# Fitting an antibody Fv to a bacterial YcfA family protein

This site on a bacterial YcfA family protein posed a mixed chemical problem. A helix presented alanines, a leucine and a tyrosine alongside a lysine and a glutamine, while the neighbouring strand and loops offered backbone groups and acidic side chains. A binder had to cover the nonpolar surface while finding partners for the polar groups it took away from water.

The target sequence: MSKWTATKAKYVLAALLQIGWNIKRQSGSHRILSRSNWPDYVFAFHDNEEIGPRMLARIAKHTGLRPEDL

The starting antibody Fv: VH: QVQLVQSGAEVKKPGASVKVSCKASGYTSGIYFNHWVRQAPGQGLEWMGTIPPLSDSINYAQKFQGRVSMTRDTSTSTVYMELSSLRYEDTAVYYCARFVYRRVISGGRITFTLKSYWGQGTLVTVSS VL: QSVLTQPASVSGSPGQSITISCTGTSSDVDLIDDLSWYQQHPGKAPKLMIYEATNRASGVSSRFSGSKSGNTASLTISGLQAEDEADYYCFSNPSALTGVFGGGTKLTVL

Modelled complex:
């Protein structure tokens, strides 16, 4: 099933970096991410935070992240 | 299975630069990041920085900021570390490492196992 | 800046259990949650023993275990053997892009 499964923010960010997102600016747990031909995205999660399926789906919509990237 | 093979030992004068290569063989599935770590003779391990596979978000240890540059060539599966303005205290063995995170689905969540792969090390000697 | 503090040396006799500590500063993120332990024999690259403070790496003897409490992680080696004599480093990378090593602990088996 191509469904989102709860995942620690550390690894979600790592996956975003792996598919080509860059950290443009960082202040505390807030990271502004950039990627060519995509609007900037604010990734506001602590590394230890677990991100649930609904939020992962929202992140995916704004970033192009796919379930297989995790 | 991944193998990391580094370029050979180098002798450099103070003020010069050195560029160490690390070629990966084999396919890596999963999330991975390449690290550079050095070890001066008789001393401990020292993290220098991390380069992701596709992102330009390279992170350097503050101690090396301004003197270190990490790059990659995806067509040859090679990462590079360049250290400039060399000093005598930069004499060390320089290791490349690849940390590979592989997912495991357990209890309705994703967790990750870690494997680390290390190159053989490259001795850089800074001497007059 | 994050710092991980280890004792400089530890010793034990064959068959004993020994524990190596790694203590982080209280100034920042939980360094201990994403802490790894590495074993290094002279002239060799480090070998991963424990990751995420408590998980044994693939192929590592069950004599090695990791634990954590507060801002301290511990590596315990039971049934100490001659080949366990090595340097041991804790390493924390709470983000995949970061890293810090402890100063290292020389384990001597007497």

All structures were computer models, and all effects on binding were predicted from them rather than measured. Residues were numbered sequentially along each chain, without an antibody numbering scheme. Each step was made on, and compared with, the working design, meaning the best one found up to that point.

## The rim and the central helix

If I had to sum up the predicted effect of step 1, VL T98->Y, in a word, it would be neutral. Neither threonine nor tyrosine at this CDR-L3 position kept a steady contact with the target, so the ring apparently had nothing to work against. Elsewhere, VH R109 stopped resting on target A6, at no evident cost. The starting Fv remained the working design.

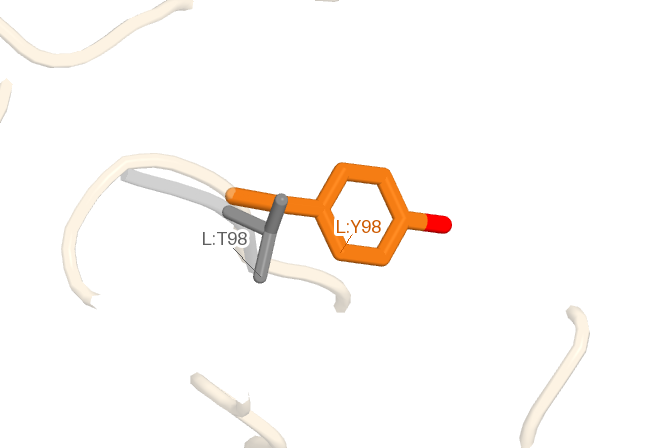
VL T98->Y, with the old side chain gray and the new one orange; target residues, blue in the close-ups, were too distant to be drawn here. Each close-up shows one of several predicted models, with close polar atoms joined by dashes; the discussion ignores those that don't recur across predictions.

All told, the step 2 variant, with VH F33->L, S55->Q and F112->I plus VL E52->S, was predicted to bind more weakly. VH F33 had covered target A14 and L17, VH F112 had lain against target Y11 and L70, and VL E52 had hydrogen-bonded to that same tyrosine. None of their smaller replacements held a contact. VH Q55 traded the serine's hydrogen bonds with target W21 and N22 for one to the I23 backbone, and the pose shifted, with VH D56, S57 and R103 losing hydrogen bonds too. Shorter reach probably contributed, but no single mutation could be blamed. None was kept.

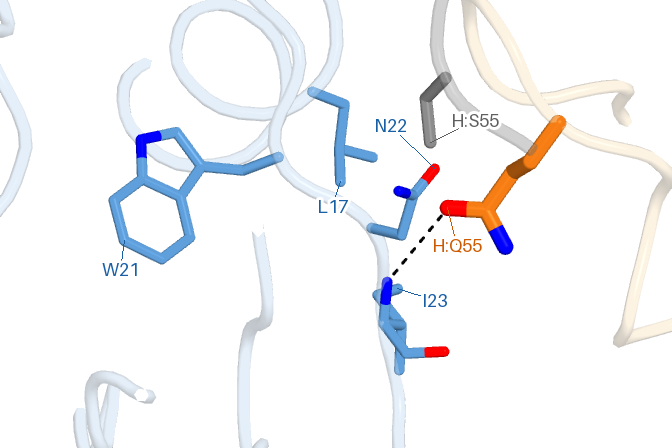
VH S55->Q with target L17, W21, N22 and I23.

Carrying VH R109->Q in step 3, the binder formed a predicted interaction that matched that of the working design. In CDR-H3, arginine had leaned on target A6 and formed a salt bridge with E50; glutamine preserved only the A6 contact. The bridge may have been worth little, as is common when water competes for both charges. Arginine stayed.

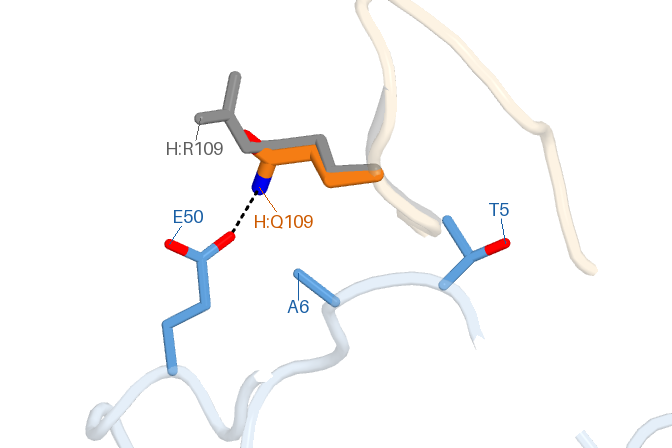
VH R109->Q with target T5, A6 and E50.

In step 4, VH G30->L was examined, and predicted binding was diminished by it. The backbone at this CDR-H1 position still hydrogen-bonded to target Q18, but leucine added no contact, and neighbouring VH I31 lost touch with target A14. Glycine may have allowed a loop shape that a bulky side chain disturbed. The mutation was dropped.

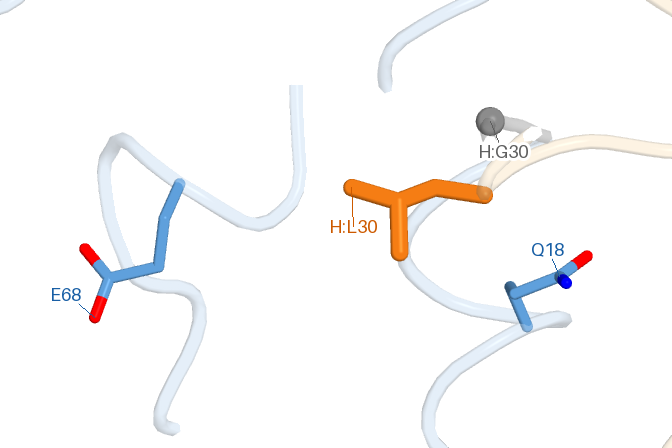
VH G30->L with target Q18 and E68.

## The VH loops across helix and strand

The step 5 variant, VH I31->Q with S57->M, showed greatly reduced predicted binding. VH I31 had sat on target A14 and A15, and VH S57 in CDR-H2 had hydrogen-bonded to the backbone of target I23. The variant could not be placed reliably, so its contacts were unknown. A polar amide plausibly suited the alanine patch poorly, and methionine lacked the serine hydroxyl, but the effects were not separated. Both were discarded.

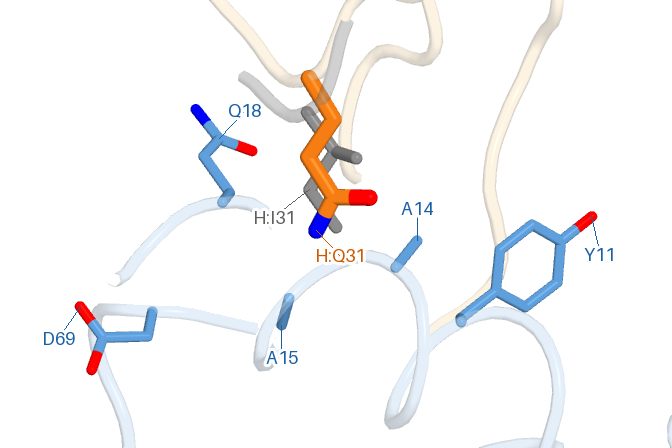
VH I31->Q with target Y11, A14, A15, Q18 and D69.

What VH S55->A, D56->E, R103->F and F112->Y produced in step 6 was far weaker predicted binding. Beforehand, VH S55 and the backbone of VH D56 had hydrogen-bonded along target W21 and N22, VH R103 had bonded to the backbone of target L70, and VH F112 had spanned target Y11 and L70. Modelling gave no dependable arrangement for the variant. Losing the serine and arginine donors, or adding a hydroxyl to a closely fitted ring, could each have mattered. The working design stood.

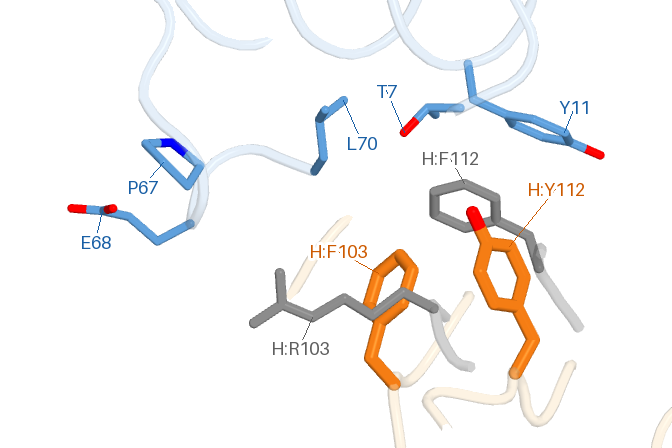
VH F112->Y and R103->F, laid onto the earlier design's pose, with target T7, Y11, P67, E68 and L70.

In a word, the prediction for step 7, VH I31->V with F112->H, was worse. Valine held on to target A14 but exchanged A15 for Q18, while histidine stayed against target Y11 and no longer reached L70. Both replacements were smaller, and histidine more polar, which suggested poorer coverage of nonpolar surface. Neither was tested alone or carried forward.

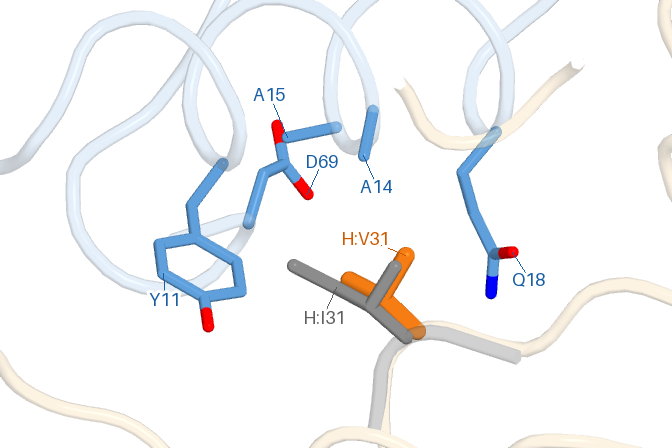
VH I31->V with target Y11, A14, A15, Q18 and D69.

All told, the step 8 variant, with VH L54->I, S57->A and I110->F plus VL E52->Y, was predicted to bind far more weakly. VH L54 had rested on target Q18, which isoleucine only grazed. VH A57 touched target L17 and I23 but gave up the hydrogen bond to the I23 backbone. VH F110 kept the isoleucine's contacts and added target L70, and VL Y52 both hydrogen-bonded to target Y11 and lay against it. The CDR-H2 losses may have outweighed the new packing, though the contacts did not explain so large a drop. The set was rejected.

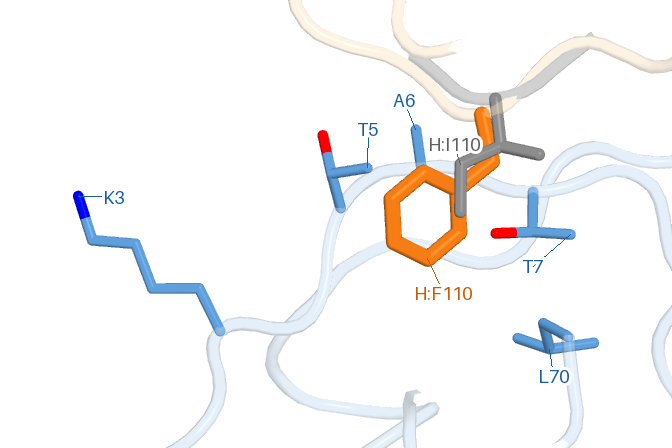
VH I110->F with target K3, T5, A6, T7 and L70.

## Around target N48 and Y11

With VL D30->L in step 9, the binder formed a modelled interaction about as strong as the working design's. The CDR-L1 aspartate had only brushed target N48, whereas leucine settled against H46 and N48. A nonpolar side chain on such polar partners probably gained little, so extra contact alone was no guide to improvement. Aspartate was retained.

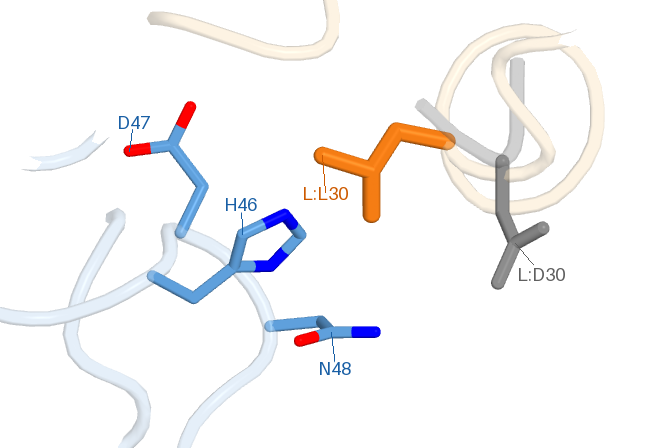
VL D30->L with target H46, D47 and N48.

Step 10 examined VH Y101->F together with VL D33->E, and predicted binding was essentially unaffected. Phenylalanine in CDR-H3 met target Y11 as tyrosine had, suggesting that the ring was enough without its hydroxyl. Glutamate, like aspartate, only skimmed target N48. The working design did not change.

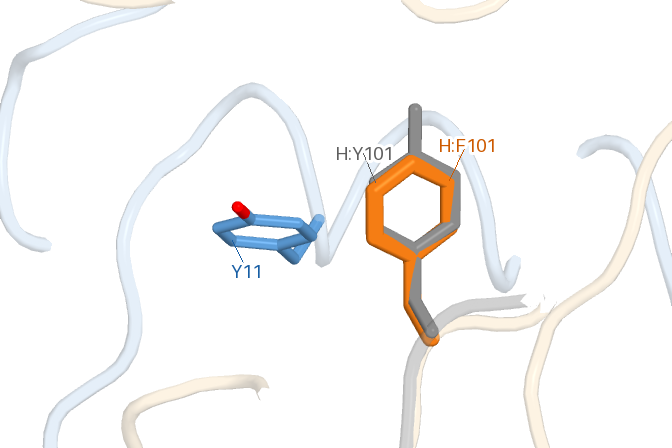
VH Y101->F with target Y11.

## CDR-H2 and target Q18

The step 11 variant, VH P53->R with D56->N, showed improved predicted binding. Arginine lay against target Q18 as proline had, and asparagine preserved the backbone hydrogen bond to target N22, so the contacts did not explain the gain. Together the mutations made CDR-H2 more positive and removed proline's constraint on the backbone, either of which might have helped. Both entered the working design.

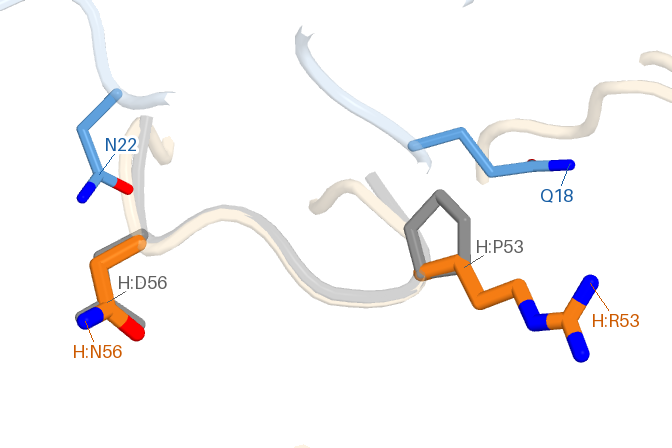
VH P53->R and D56->N with target Q18 and N22.

What VH R53->P and VL N55->K produced in step 12 was weaker predicted binding. The restored proline still touched target Q18, and VL position 55, in CDR-L2, made no lasting contact as either residue. The reversion was the likelier cause, but this pair could not exclude an effect of the lysine. Neither was kept.

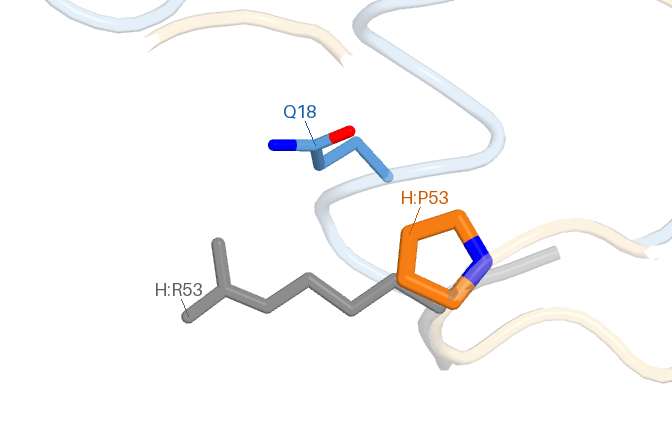
VH R53->P with target Q18.

One word summed up the prediction for step 13, VH R53->P alone: worse. Both residues again contacted target Q18, leaving the mechanism unresolved. This step did isolate the position, however: with VH N56 in place, arginine was favored over proline, and it stayed. Undoing one member of a pair in this way showed its contribution, although the value of VH N56 remained untested.

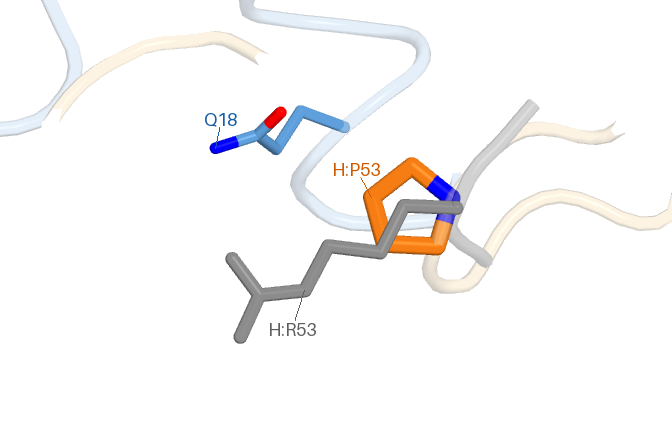
The single mutation VH R53->P with target Q18.

## CDR-L3 and the surrounding loops

All told, the step 14 variant, VH F112->K with VL L97->N, was predicted to bind more weakly. Lysine reached target Y11 but lost L70, and asparagine still met target L17, now setting a polar amide against a hydrocarbon side chain. VH R103 gained a hydrogen bond to the backbone of target E68, which apparently did not make up for the poorer nonpolar fit. Both mutations were set aside.

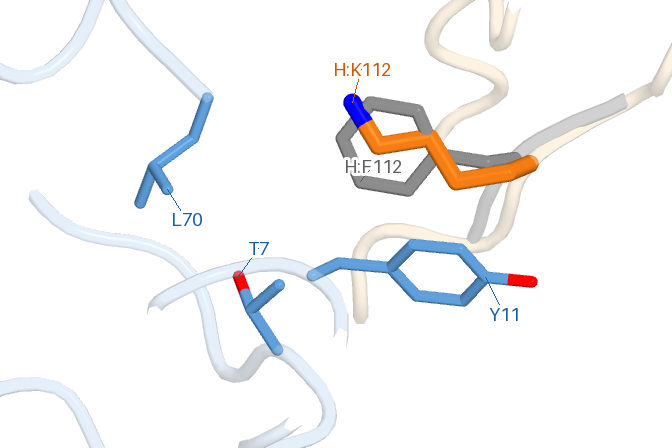
VH F112->K with target T7, Y11 and L70.

Carrying VL S95->N in step 15, the binder formed a predicted interaction stronger than that of the working design. Serine and asparagine alike made only glancing contact with target R31 and D47. An amide, able to donate and accept hydrogen bonds, might have suited this charged pair, but no new bond appeared to account for the gain. VL N95 joined the working design.

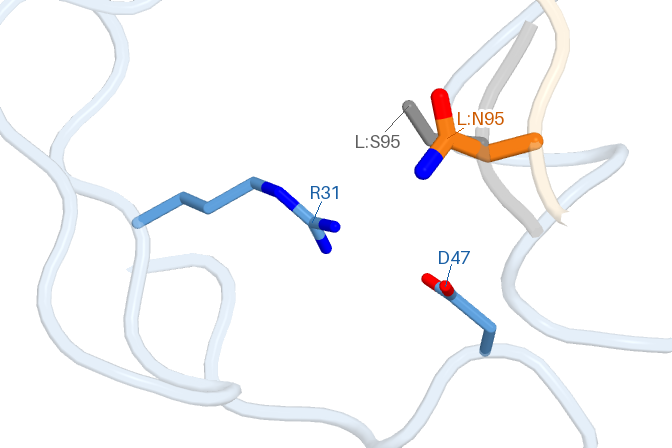
VL S95->N with target R31 and D47.

Step 16 examined VH G30->Y, L54->Y and S57->M with VL D34->G, and predicted binding was diminished. VH position 30 lost its backbone hydrogen bond to target Q18, although VH Y54 gained one. VH M57 left target I23 for N22, and VL G34 gave up the aspartate's salt bridge with target K10. The pose shifted, bringing VL N95 against target L17 and I23 while VH S55 lost its hold on target L17, W21 and N22. The larger side chains may have displaced CDR-H2, but the missing salt bridge was also a candidate. None was carried forward.

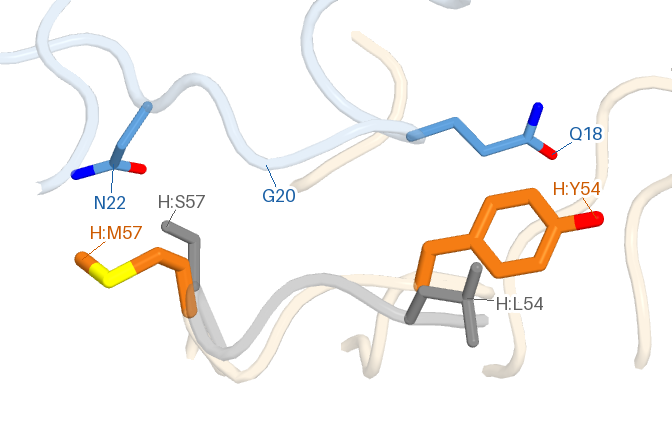
VH L54->Y and S57->M, with the old binder laid onto the new pose, beside target Q18, G20 and N22.

The step 17 variant, VH R103->G with VL N95->S, A96->L and T98->Y, showed improved predicted binding. VL A96 had scarcely reached target A14, whereas leucine lay against target Y11. The restored VL S95 now hydrogen-bonded to target R31 and D47, unlike the serine present before step 15, and VL Y98 just brushed target Q26. Glycine gave up the hydrogen bonds from VH R103 to the backbone of target P67 and L70. Elsewhere, VH F112 took over from VH I110 at target T7, and VL D34 came near the like charge of target D47.

Fuller coverage of target Y11 and a reseated CDR-L3 plausibly outweighed the losses, but no mutation could be credited alone. All four entered the working design.

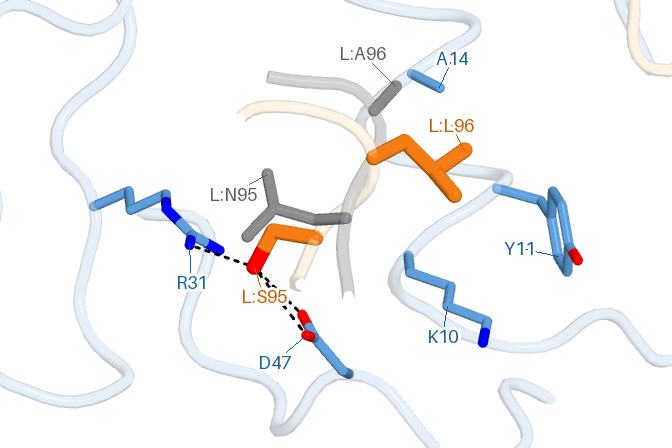
VL N95->S and A96->L with target K10, Y11, A14, R31 and D47.

## The assembled interface

The step 17 design was the best overall, predicted to bind far better than the start and modelled with a confident interface. It carried VH P53->R, D56->N and R103->G, and VL A96->L and T98->Y.

Its sequence: VH: QVQLVQSGAEVKKPGASVKVSCKASGYTSGIYFNHWVRQAPGQGLEWMGTIPRLSNSINYAQKFQGRVSMTRDTSTSTVYMELSSLRYEDTAVYYCARFVYRGVISGGRITFTLKSYWGQGTLVTVSS VL: QSVLTQPASVSGSPGQSITISCTGTSSDVDLIDDLSWYQQHPGKAPKLMIYEATNRASGVSSRFSGSKSGNTASLTISGLQAEDEADYYCFSNPSLLYGVFGGGTKLTVL

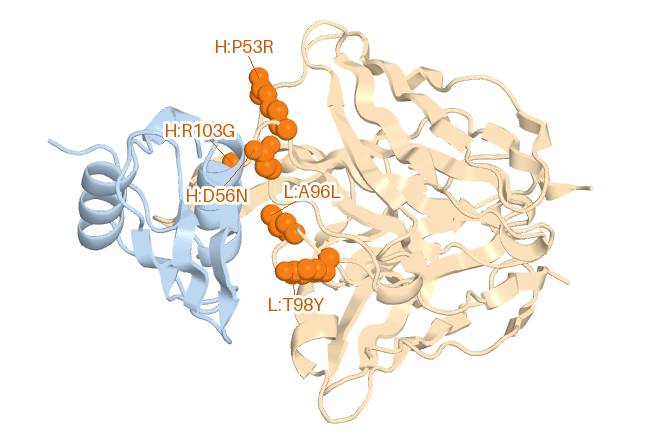
The whole final complex, with the target pale blue, the binder pale orange and the side chains that differed from the start as orange spheres.

The predictions favored nonpolar cover for the target helix: VH I31 and F33 and VL L97 over target A14, A15 and L17, with VH Y101, VH F112 and VL L96 around target Y11. Every variant that replaced VH F112 or I31 fared worse, though always alongside other mutations. Near target Q18, single mutations favored glycine over leucine at VH 30 and arginine over proline at VH 53.

Around that core, the favored designs kept small hydrogen-bonding side chains at VH S55 and S57 against target W21 to I23, and acids at VL D34 and E52 facing target K10 and Y11. A small polar residue suited VL 95 beside target R31 and D47, with the choice of serine or asparagine possibly depending on its neighbours. The salt bridge to target E50 and added packing near target N48 appeared to matter little. What the predictions discouraged, mostly on evidence from combined mutations, was adding bulk at VH 30, removing the CDR-H2 serine hydroxyls, and making the side chains over the helix smaller or more polar.